# Mutating an antibody Fv against yeast POP7

The target is ribonucleases P/MRP protein subunit POP7 from Saccharomyces cerevisiae.

Target sequence: MALKKNTHNKSTKRVTKHPSLKTLTHKQIHTTIFVKSTTPYVSALKRINKFLDSVHKQGSSYVAVLGMGKAVEKTLALGCHFQDQKNKKIEVYTKTIEVLDEVITEGQADIDMESDVEDDDKETQLKKRAVSGVELRIYV

Starting Fv, numbered sequentially along each chain: VH: QVQLVQSGAEVKKPGASVKVSCKAFGYTFTSHFIHWVRQAPGQGLEWVGWILPGFGITNYAQKFQGRVTMTRDTSISTAYMELSRLRSDDTAVYYCARLDVYYDALDIWGQGTMVTVSS VL: DIQMTQSPSSVSASVGDRVTIACRASESINNELNWYQQRPGKAPQLLIYAASNLQSGVPSRFSGSGSGTDFTLTINSLQPEDFATYYCQQHYTLQYTFGGGTKLEIK

Co-folded model of the target and the binder:
Amino acid sequence: MALKKNTHNKSTKRVTKHPSLKTLTHKQIHTTIFVKSTTPYVSALKRINKFLDSVHKQGSSYVAVLGMGKAVEKTLALGCHFQDQKNKKIEVYTKTIEVLDEVITEGQADIDMESDVEDDDKETQLKKRAVSGVELRIYV
Amino acid sequence: QVQLVQSGAEVKKPGASVKVSCKAFGYTFTSHFIHWVRQAPGQGLEWVGWILPGFGITNYAQKFQGRVTMTRDTSISTAYMELSRLRSDDTAVYYCARLDVYYDALDIWGQGTMVTVSS
Amino acid sequence: DIQMTQSPSSVSASVGDRVTIACRASESINNELNWYQQRPGKAPQLLIYAASNLQSGVPSRFSGSGSGTDFTLTINSLQPEDFATYYCQQHYTLQYTFGGGTKLEIK
């Protein structure tokens, strides 16, 4: 009897693969800001102000600010700043986005999937999860 | 002074609802998240959810989805938490707390509201 | 949801002692952990944010350390006002969770 002496100290790693967001148009690239959880609040403020200064050149009346997951709270706080301190019109849209996580379990490779088999016997699983998101529209 | 002042103690029967208020003083109410946290007698802290008064957007703990509703009245700087279909294990002190967005921490807490659910 | 496990659940100590309280997350939360102090009959108060930064007005005998899954609150030279319950809390996800608490009692 072959013993599976894998100690089952399997470490589970989650590598989030974001589904392709809608391809942004040329106009949207220059009027849309993505806020990540690691984005400094003040840096985001400066970038939004810069985009607001130039949004008319892009034929838009608003700058879009997008935050997903744990960036949602920071994104909403930025909305409050422009509404309360800068007297801007703000629209808020909540979103739920499905994302794919690549869950890597280190151990034996016993799966019949061929193309992404790693050379160190890793096992890869794809799992769906829902991620909260918010879009702010900050009008000039 | 920055402070949060909550409504008084409540006694309810199982199956009823309770609505706790939290009035903010000394800061811009619409700009800060308000969290609700409860503590059963002799037990630890349990997060219930948050509301952002400026937009009325809420986020609830999964355990309370379908039973909790958080609202606000910005004209009187007051947040509310309503919990429905009360059970005896909902007996707790309910706190509101303000989030400091720069530090992602609850820096100002209300005094708590005791809600007792008994037959 | 991320589970936060505190240990010990209670500890007895004397004034002047050094006490260490542990908090473990079920998955990595980087440094997104806060510590709160709750004295008997009072609301919690923020003590430490971002794992290691003292809130304004908190005595320097308090310190926090750790990242990832393992975190520690240390109190050097306990004072009578430090006998309280201590809670860790993660904000790495939108489903906030608290640890179960550690009650610090006078020996």

All structures and mutation effects here come from computation, and none has been measured in an experiment.

## Mutant 1

VH takes asparagine in place of Thr28, tryptophan in place of Leu52 and serine in place of Phe55. VH Thr28 grazes target Asp84, VH Leu52 rests on target Leu76 and Cys80, and VH Phe55 covers target Gly79, Cys80, Gln83, Ile90 and Val92.

Predicted binding is far weaker than for the starting design, and no reliable pose emerges. Crowding and lost hydrophobic contact are both plausible, but the mutations cannot be judged separately.

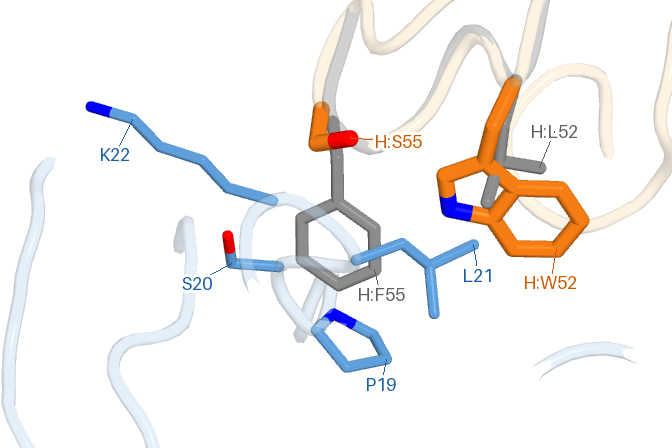
VH Phe55 to serine and Leu52 to tryptophan, with the old binder laid onto the new pose: old side chains gray, new ones orange, and target Pro19, Ser20, Leu21 and Lys22 blue. Dashes in these pictures mark polar contacts in a single prediction; some don't hold up in repeat predictions, and the text doesn't count them.

## Mutant 2

The only mutation is tyrosine in place of VH Phe55, whose CDR-H2 ring lies between the target helix bearing Cys80 and strand residues Ile90 and Val92.

Predicted affinity decreases sharply, and the Fv cannot be placed with confidence. The added hydroxyl may be hard to accommodate in this largely nonpolar patch.

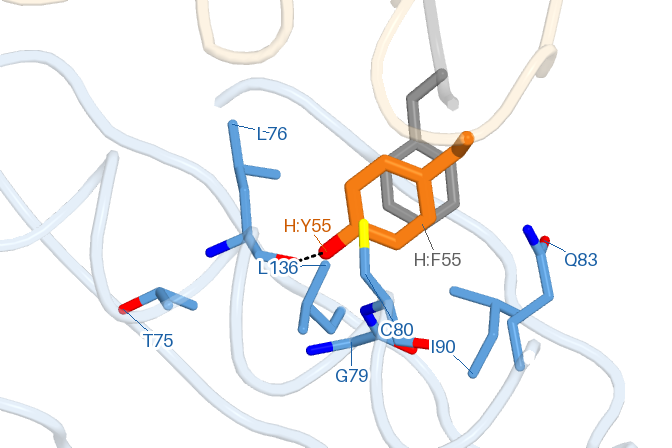
VH Phe55 to tyrosine, near target Leu76, Cys80, Gln83 and Ile90.

## Mutant 3

Leucine in place of VH Phe55 offers the same target patch a smaller, branched hydrophobic side chain.

Predicted binding is much weaker, with an uncertain pose. The starting interface seems to depend on the reach of the ring.

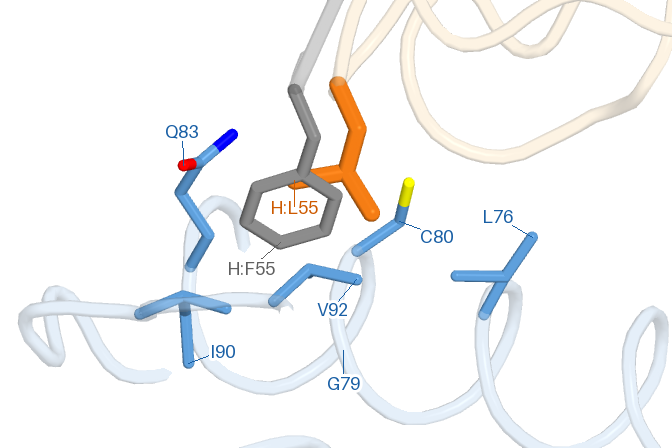
VH Phe55 to leucine, near target Leu76, Cys80, Ile90 and Val92.

## Mutant 4

Leucine in place of VH Phe55 comes with aspartate in place of both VL Asn30 and VL Glu32. In CDR-L1, the asparagine brushes target Lys70 and the glutamate forms a salt bridge with it.

Predicted affinity decreases steeply, and no pose is dependable. The leucine alone causes a large loss, so little can be learned about the aspartates.

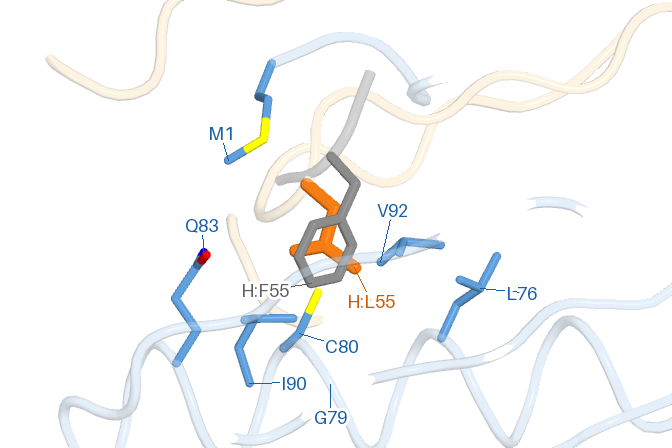
VH Phe55 to leucine, with target Met1, Leu76, Cys80 and Val92.

## Mutant 5

This mutant has histidine in place of VH Phe33, phenylalanine in place of VH Leu52 and tryptophan in place of VL Tyr96. VH Phe33 touches target Glu73 and Leu76, VH Leu52 touches target Leu76 and Cys80, and VL Tyr96 hydrogen-bonds to target Glu73.

Predicted binding is far weaker, so the starting design remains the running best. Without a trustworthy pose, disturbed packing along the target helix is only a guess.

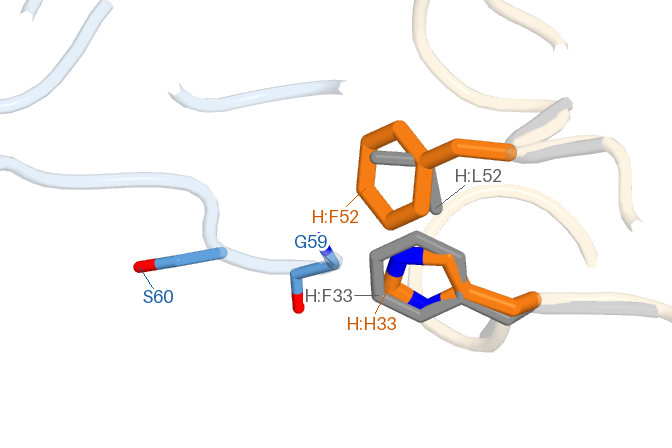
VH Phe33 to histidine and Leu52 to phenylalanine, with the old binder laid onto the new pose beside target Gly59 and Ser60.

## Mutant 6

The mutations are aspartate in place of VH Tyr102, serine in place of VL Tyr92 and glutamate in place of VL Gln95. VH Tyr102, in CDR-H3, leans on target Tyr41. In CDR-L3, VL Tyr92 lies against target Lys70, while VL Gln95 has no lasting contact.

Predicted affinity increases, and all three mutations enter the running best. In a shifted pose, VH Asp102 contacts target Pro40 and Tyr41, hydrogen-bonds to the Tyr41 backbone and forms a salt bridge with Lys74. VL Ser92 only skims target Lys70, and VL Glu95 finds no steady partner. The aspartate's polar contacts are the likeliest explanation, though this mutant does not isolate them.

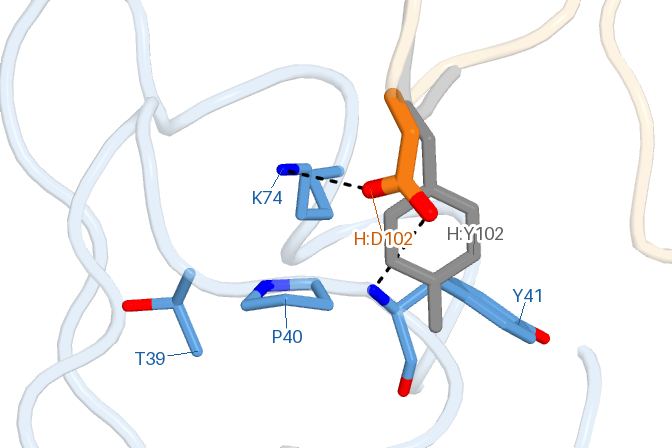
VH Tyr102 to aspartate, with the old binder laid onto the new pose beside target Pro40, Tyr41 and Lys74.

## Mutant 7

Isoleucine goes in place of VH Val101, which now sits against target Tyr41 and Lys74.

The result is much weaker predicted binding and no settled pose. Even one extra carbon may disturb the neighbouring VH Asp102, which shares these target partners.

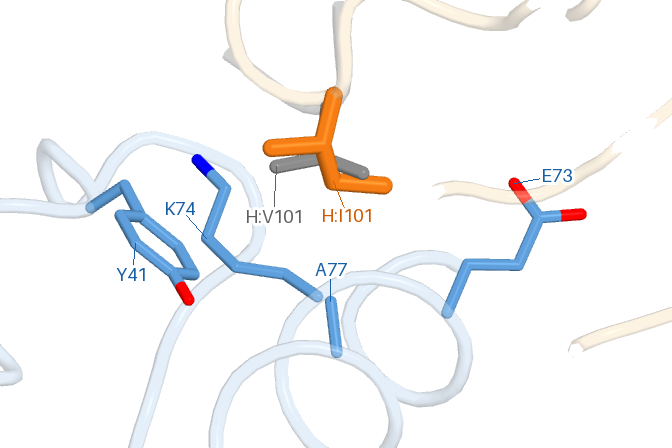
VH Val101 to isoleucine, among target Tyr41, Glu73, Lys74 and Ala77.

## Mutant 8

VH takes leucine in place of each of Ser31, Phe33 and Phe55. VH Ser31 touches target Cys80 and His81, VH Phe33 touches target Glu73, and VH Phe55 spans target Leu76, Gly79, Cys80, Gln83 and Val92.

Predicted affinity decreases. The pose moves, with VH Leu31 also reaching target Gln85 and VH Leu33 staying on target Glu73. VH Leu55 keeps only target Leu76 and Cys80. Losing the aromatic rings may cost more than the added contact returns.

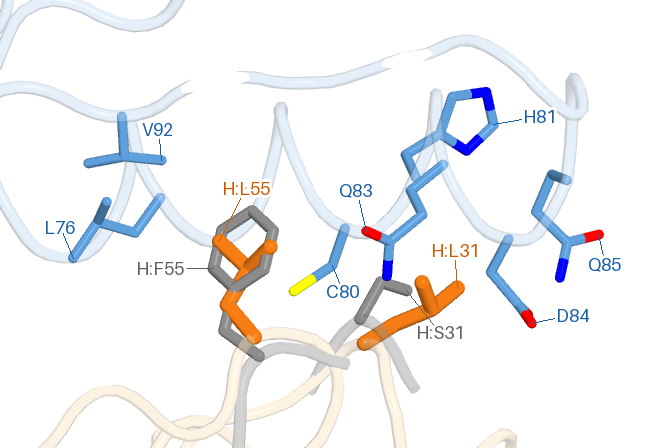
VH Phe55 and Ser31 each to leucine, near target Leu76, Cys80, His81 and Gln85.

## Mutant 9

Here VH has glutamine in place of Ser31, phenylalanine in place of Leu52 and valine in place of Asp102. The serine and leucine meet the target helix around Cys80, and the aspartate engages target Pro40, Tyr41 and Lys74.

Predicted binding is far weaker, and the pose is unresolved. Valine cannot make the aspartate's side-chain hydrogen bond or salt bridge, although the larger residues at VH 31 and 52 may also contribute.

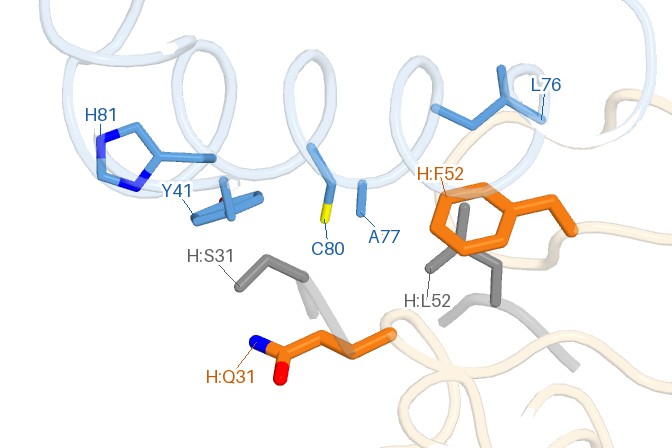
VH Leu52 to phenylalanine and Ser31 to glutamine, near target Leu76, Cys80 and His81.

## Mutant 10

VH receives arginine in place of Thr30, tryptophan in place of Phe33 and tyrosine in place of Phe55. The threonine hydrogen-bonds to target Asp84, VH Phe33 contacts target Glu73, and VH Phe55 covers the patch around target Gly79.

There is a large decrease in predicted affinity, with no credible pose. Tyrosine at VH 55 is already costly alone in mutant 2, so it could mask any effect of the other mutations.

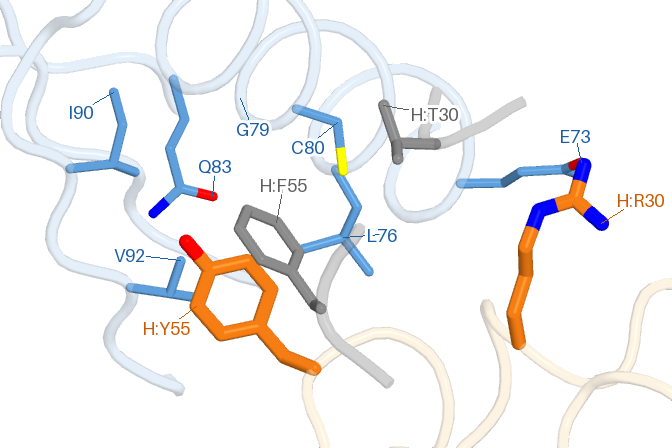
VH Phe55 to tyrosine and Thr30 to arginine, with target Leu76, Gly79, Cys80 and Gln83.

## Mutant 11

The mutation is phenylalanine in place of VH Ser31, a CDR-H1 residue touching target Cys80 and His81.

Predicted binding becomes much weaker, and the Fv's placement is uncertain. A rigid aromatic ring may be too bulky or poorly shaped for this stretch of helix.

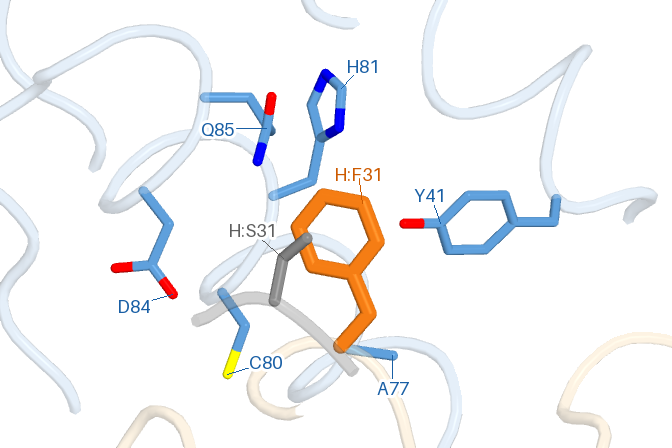
VH Ser31 to phenylalanine, near target Cys80, His81, Asp84 and Gln85.

## Mutant 12

Histidine goes in place of VH Asp104, whose CDR-H3 carboxylate lies close to that of target Glu73.

Predicted binding is stronger, making this the running best. VH His104 rests against target Ser37 and hydrogen-bonds to its backbone, while VH Leu99 gains contact with target Glu73. The benefit probably combines relief of charge repulsion with a new hold on the target loop.

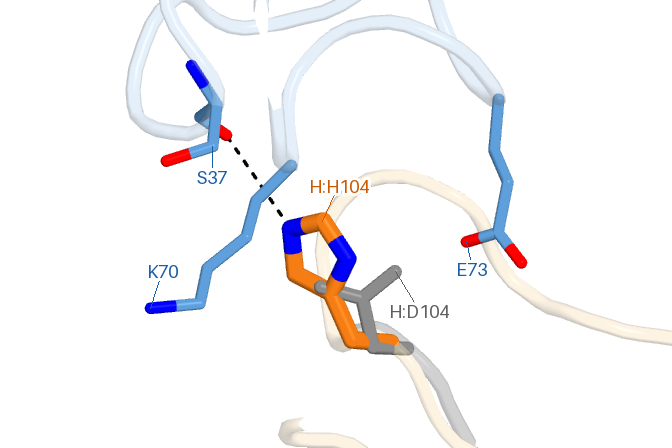
VH Asp104 to histidine, with target Ser37, Lys70 and Glu73.

## Mutant 13

Tyrosine in place of VH His104 changes the ring that touches and hydrogen-bonds to target Ser37.

Predicted affinity decreases, so histidine stays. VH Tyr104 hydrogen-bonds to the backbones of target Ser37 and Lys70 and lies against Ser37 and Glu73. Elsewhere, VH Val101 gains contacts and VH Thr30 loses its hydrogen bond to target Asp84. That loss may matter, but the contacts do not clearly explain the result.

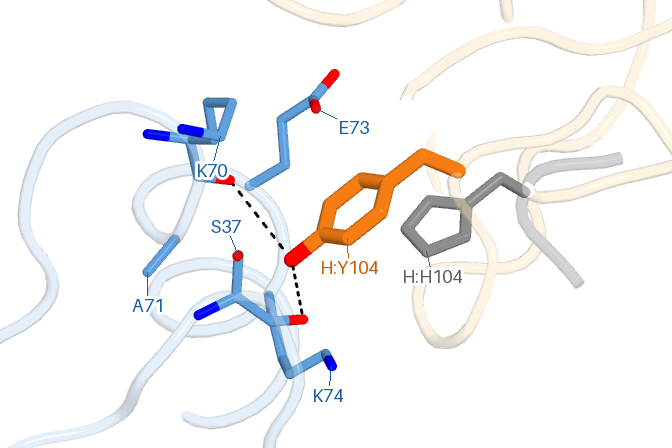
VH His104 to tyrosine, with target Ser37, Lys70, Glu73 and Lys74.

## Mutant 14

Three starting residues return: tyrosine in place of VH Asp102, aspartate in place of VH His104 and tyrosine in place of VL Ser92. VH Asp102 bonds to target Tyr41 and Lys74, VH His104 bonds to target Ser37, and VL Ser92 hardly reaches target Lys70.

Predicted binding is far weaker. The pose shifts, VH Tyr102 retains only packing against target Tyr41, and VH Asp104 again faces target Glu73. VL Tyr92 hydrogen-bonds to target Lys70, apparently too little to offset the CDR-H3 losses.

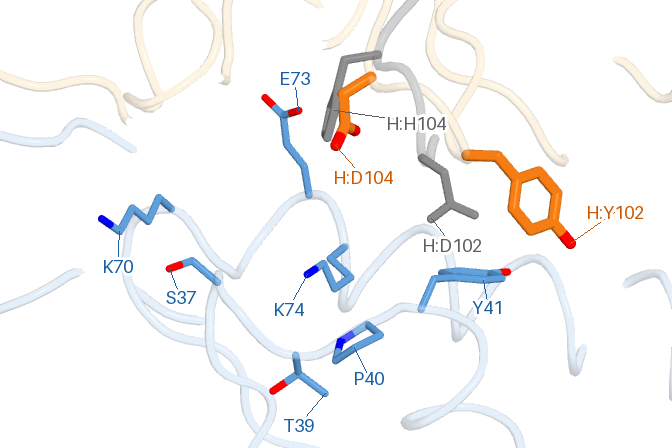
VH Asp102 to tyrosine and His104 to aspartate, near target Ser37, Tyr41, Glu73 and Lys74.

## Mutant 15

VH takes isoleucine in place of Leu52, histidine in place of Phe55 and isoleucine in place of Asp102. The leucine and phenylalanine share target Leu76 and Cys80, while the aspartate holds target Pro40, Tyr41 and Lys74.

Predicted affinity decreases greatly. In an altered pose, VH Ile52 loses target Leu76, and VH Ile102 has no stable contact. VH His55 hydrogen-bonds to the target Leu76 backbone but gives up Gln83 and Ile90. Losses in both CDR-H2 and CDR-H3 probably add up.

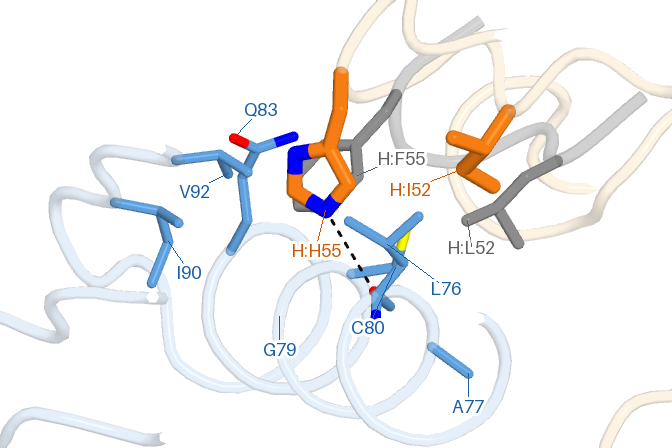
VH Phe55 to histidine and Leu52 to isoleucine, near target Leu76, Cys80, Gln83 and Ile90.

## Mutant 16

The sole mutation is leucine in place of VH Ser31, which touches target Cys80 in the running best.

Predicted affinity increases, and the leucine is carried forward. It spans target Cys80, His81 and Gln85. VH Thr28 loses contact with target Gln85, and VH Trp50 gains a hydrogen bond to target Glu73. Leucine seems to fill space that serine leaves open, without the rigid bulk of phenylalanine. This suggests that the loss in mutant 8 comes from its other mutations, though the backgrounds differ.

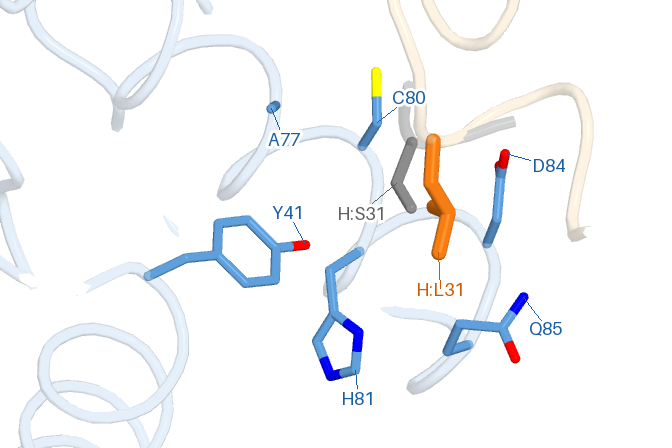
VH Ser31 to leucine, near target Cys80, His81 and Gln85.

## Mutant 17

Glutamine goes in place of VH Val101, which nestles against target Tyr41 and Lys74.

Predicted binding is much weaker. VH Gln101 contacts target Ala77 instead, and despite some gains elsewhere, VH Leu31, Phe33 and Leu99 lose target His81, Leu76 and Glu73, respectively. Together with mutant 7, this suggests a site that tolerates longer side chains poorly, whether polar or nonpolar.

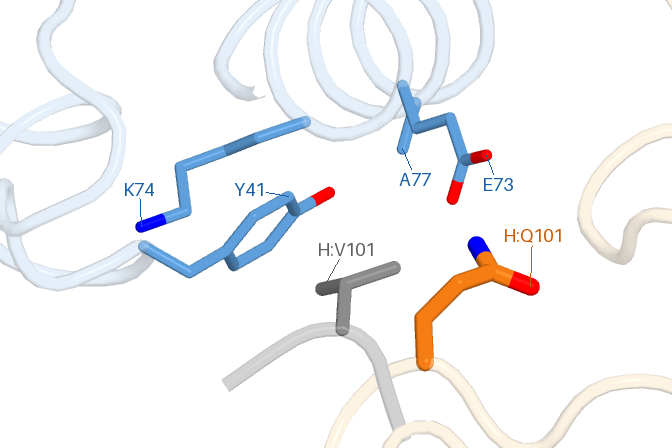
VH Val101 to glutamine, among target Tyr41, Glu73, Lys74 and Ala77.

## Mutant 18

This mutant carries aspartate in place of VH Gly56, aspartate in place of VL Glu32 and arginine in place of VL Tyr96. The glycine has no regular target contact, the glutamate forms a salt bridge with target Lys70, and the tyrosine hydrogen-bonds to target Glu73.

Predicted binding is slightly stronger, and all three mutations join the running best. VL Arg96 forms a salt bridge with target Glu73, VL Asp32 keeps the one with target Lys70, and VH Asp56 has no steady partner. VL Leu94 also gains contact with target Val72 and Glu73. The new charge pair may explain the small gain, but it is not tested alone.

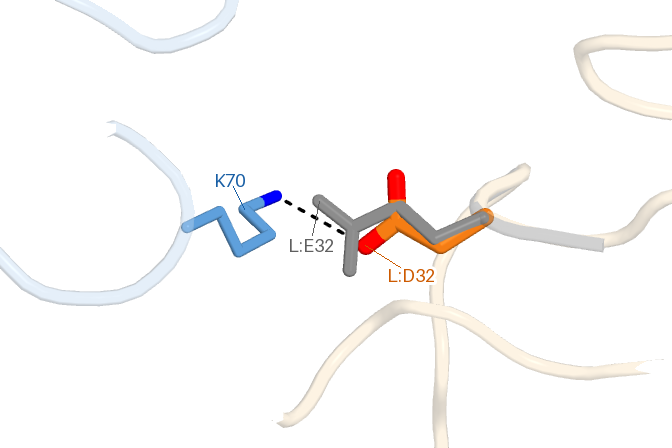
VL Glu32 to aspartate, with the old binder laid onto the new pose beside target Lys70.

## Mutant 19

The running best receives leucine in place of VH Phe55, which covers target Leu76, Gly79, Cys80, Gln83, Ile90 and Val92.

Predicted affinity is essentially unchanged, and phenylalanine is retained. VH Leu55 reaches only target Leu76, Gly79 and Cys80, but VH Ile57 picks up target Leu76 and Val92. The same mutation is very costly in mutant 3, so this neighbour and the contacts acquired since may make the ring less essential.

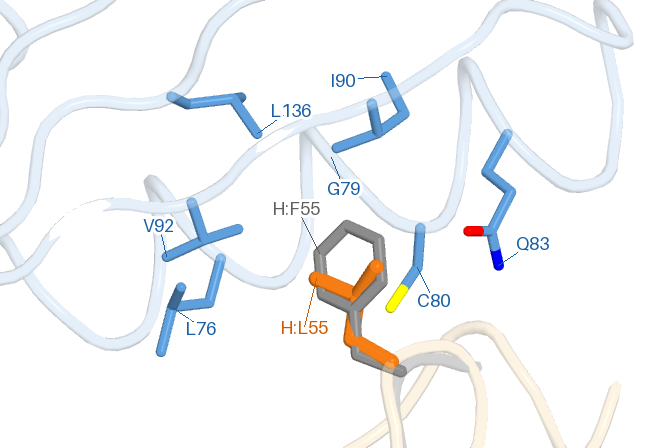
VH Phe55 to leucine, near target Leu76, Gly79, Cys80 and Val92.

## The best design and what the predictions favor

Mutant 18 is the best overall, with a confidently modelled interface and far stronger predicted binding than the start. It carries VH Leu31, Asp56, Asp102 and His104, and VL Asp32, Ser92, Glu95 and Arg96.

Final sequence: VH: QVQLVQSGAEVKKPGASVKVSCKAFGYTFTLHFIHWVRQAPGQGLEWVGWILPGFDITNYAQKFQGRVTMTRDTSISTAYMELSRLRSDDTAVYYCARLDVDYHALDIWGQGTMVTVSS VL: DIQMTQSPSSVSASVGDRVTIACRASESINNDLNWYQQRPGKAPQLLIYAASNLQSGVPSRFSGSGSGTDFTLTINSLQPEDFATYYCQQHSTLERTFGGGTKLEIK

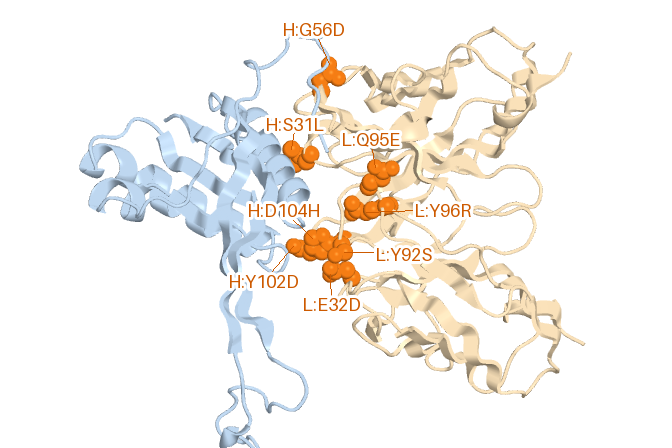
The whole final complex, with the target pale blue, the binder pale orange and side chains that differ from the start as orange spheres.

The predictions favor well-fitted hydrophobic side chains along the target helix from Leu76 to Gln85: leucine at VH 31 and 52, and phenylalanine at VH 33 and 55. Leucine serves at VH 55 only in the improved interface. Alongside them, VH Thr30 and the VH Gly54 backbone hydrogen-bond to target Asp84 and Gln83, respectively.

Around target Lys70, Glu73 and Lys74, they favor complementary charge. Aspartate at VH 102 pairs with target Lys74 and the Tyr41 backbone, an acidic residue at VL 32 meets target Lys70, and arginine at VL 96 meets target Glu73, though these mutations are supported only in combination. Single mutations support histidine at VH 104, against target Ser37, and compact valine at VH 101.

The predictions argue against a negative charge or tyrosine at VH 104, longer side chains at VH 101, phenylalanine at VH 31 and tyrosine at VH 55. Every combination that replaces VH Leu52 or VH Asp102 also has much weaker predicted binding.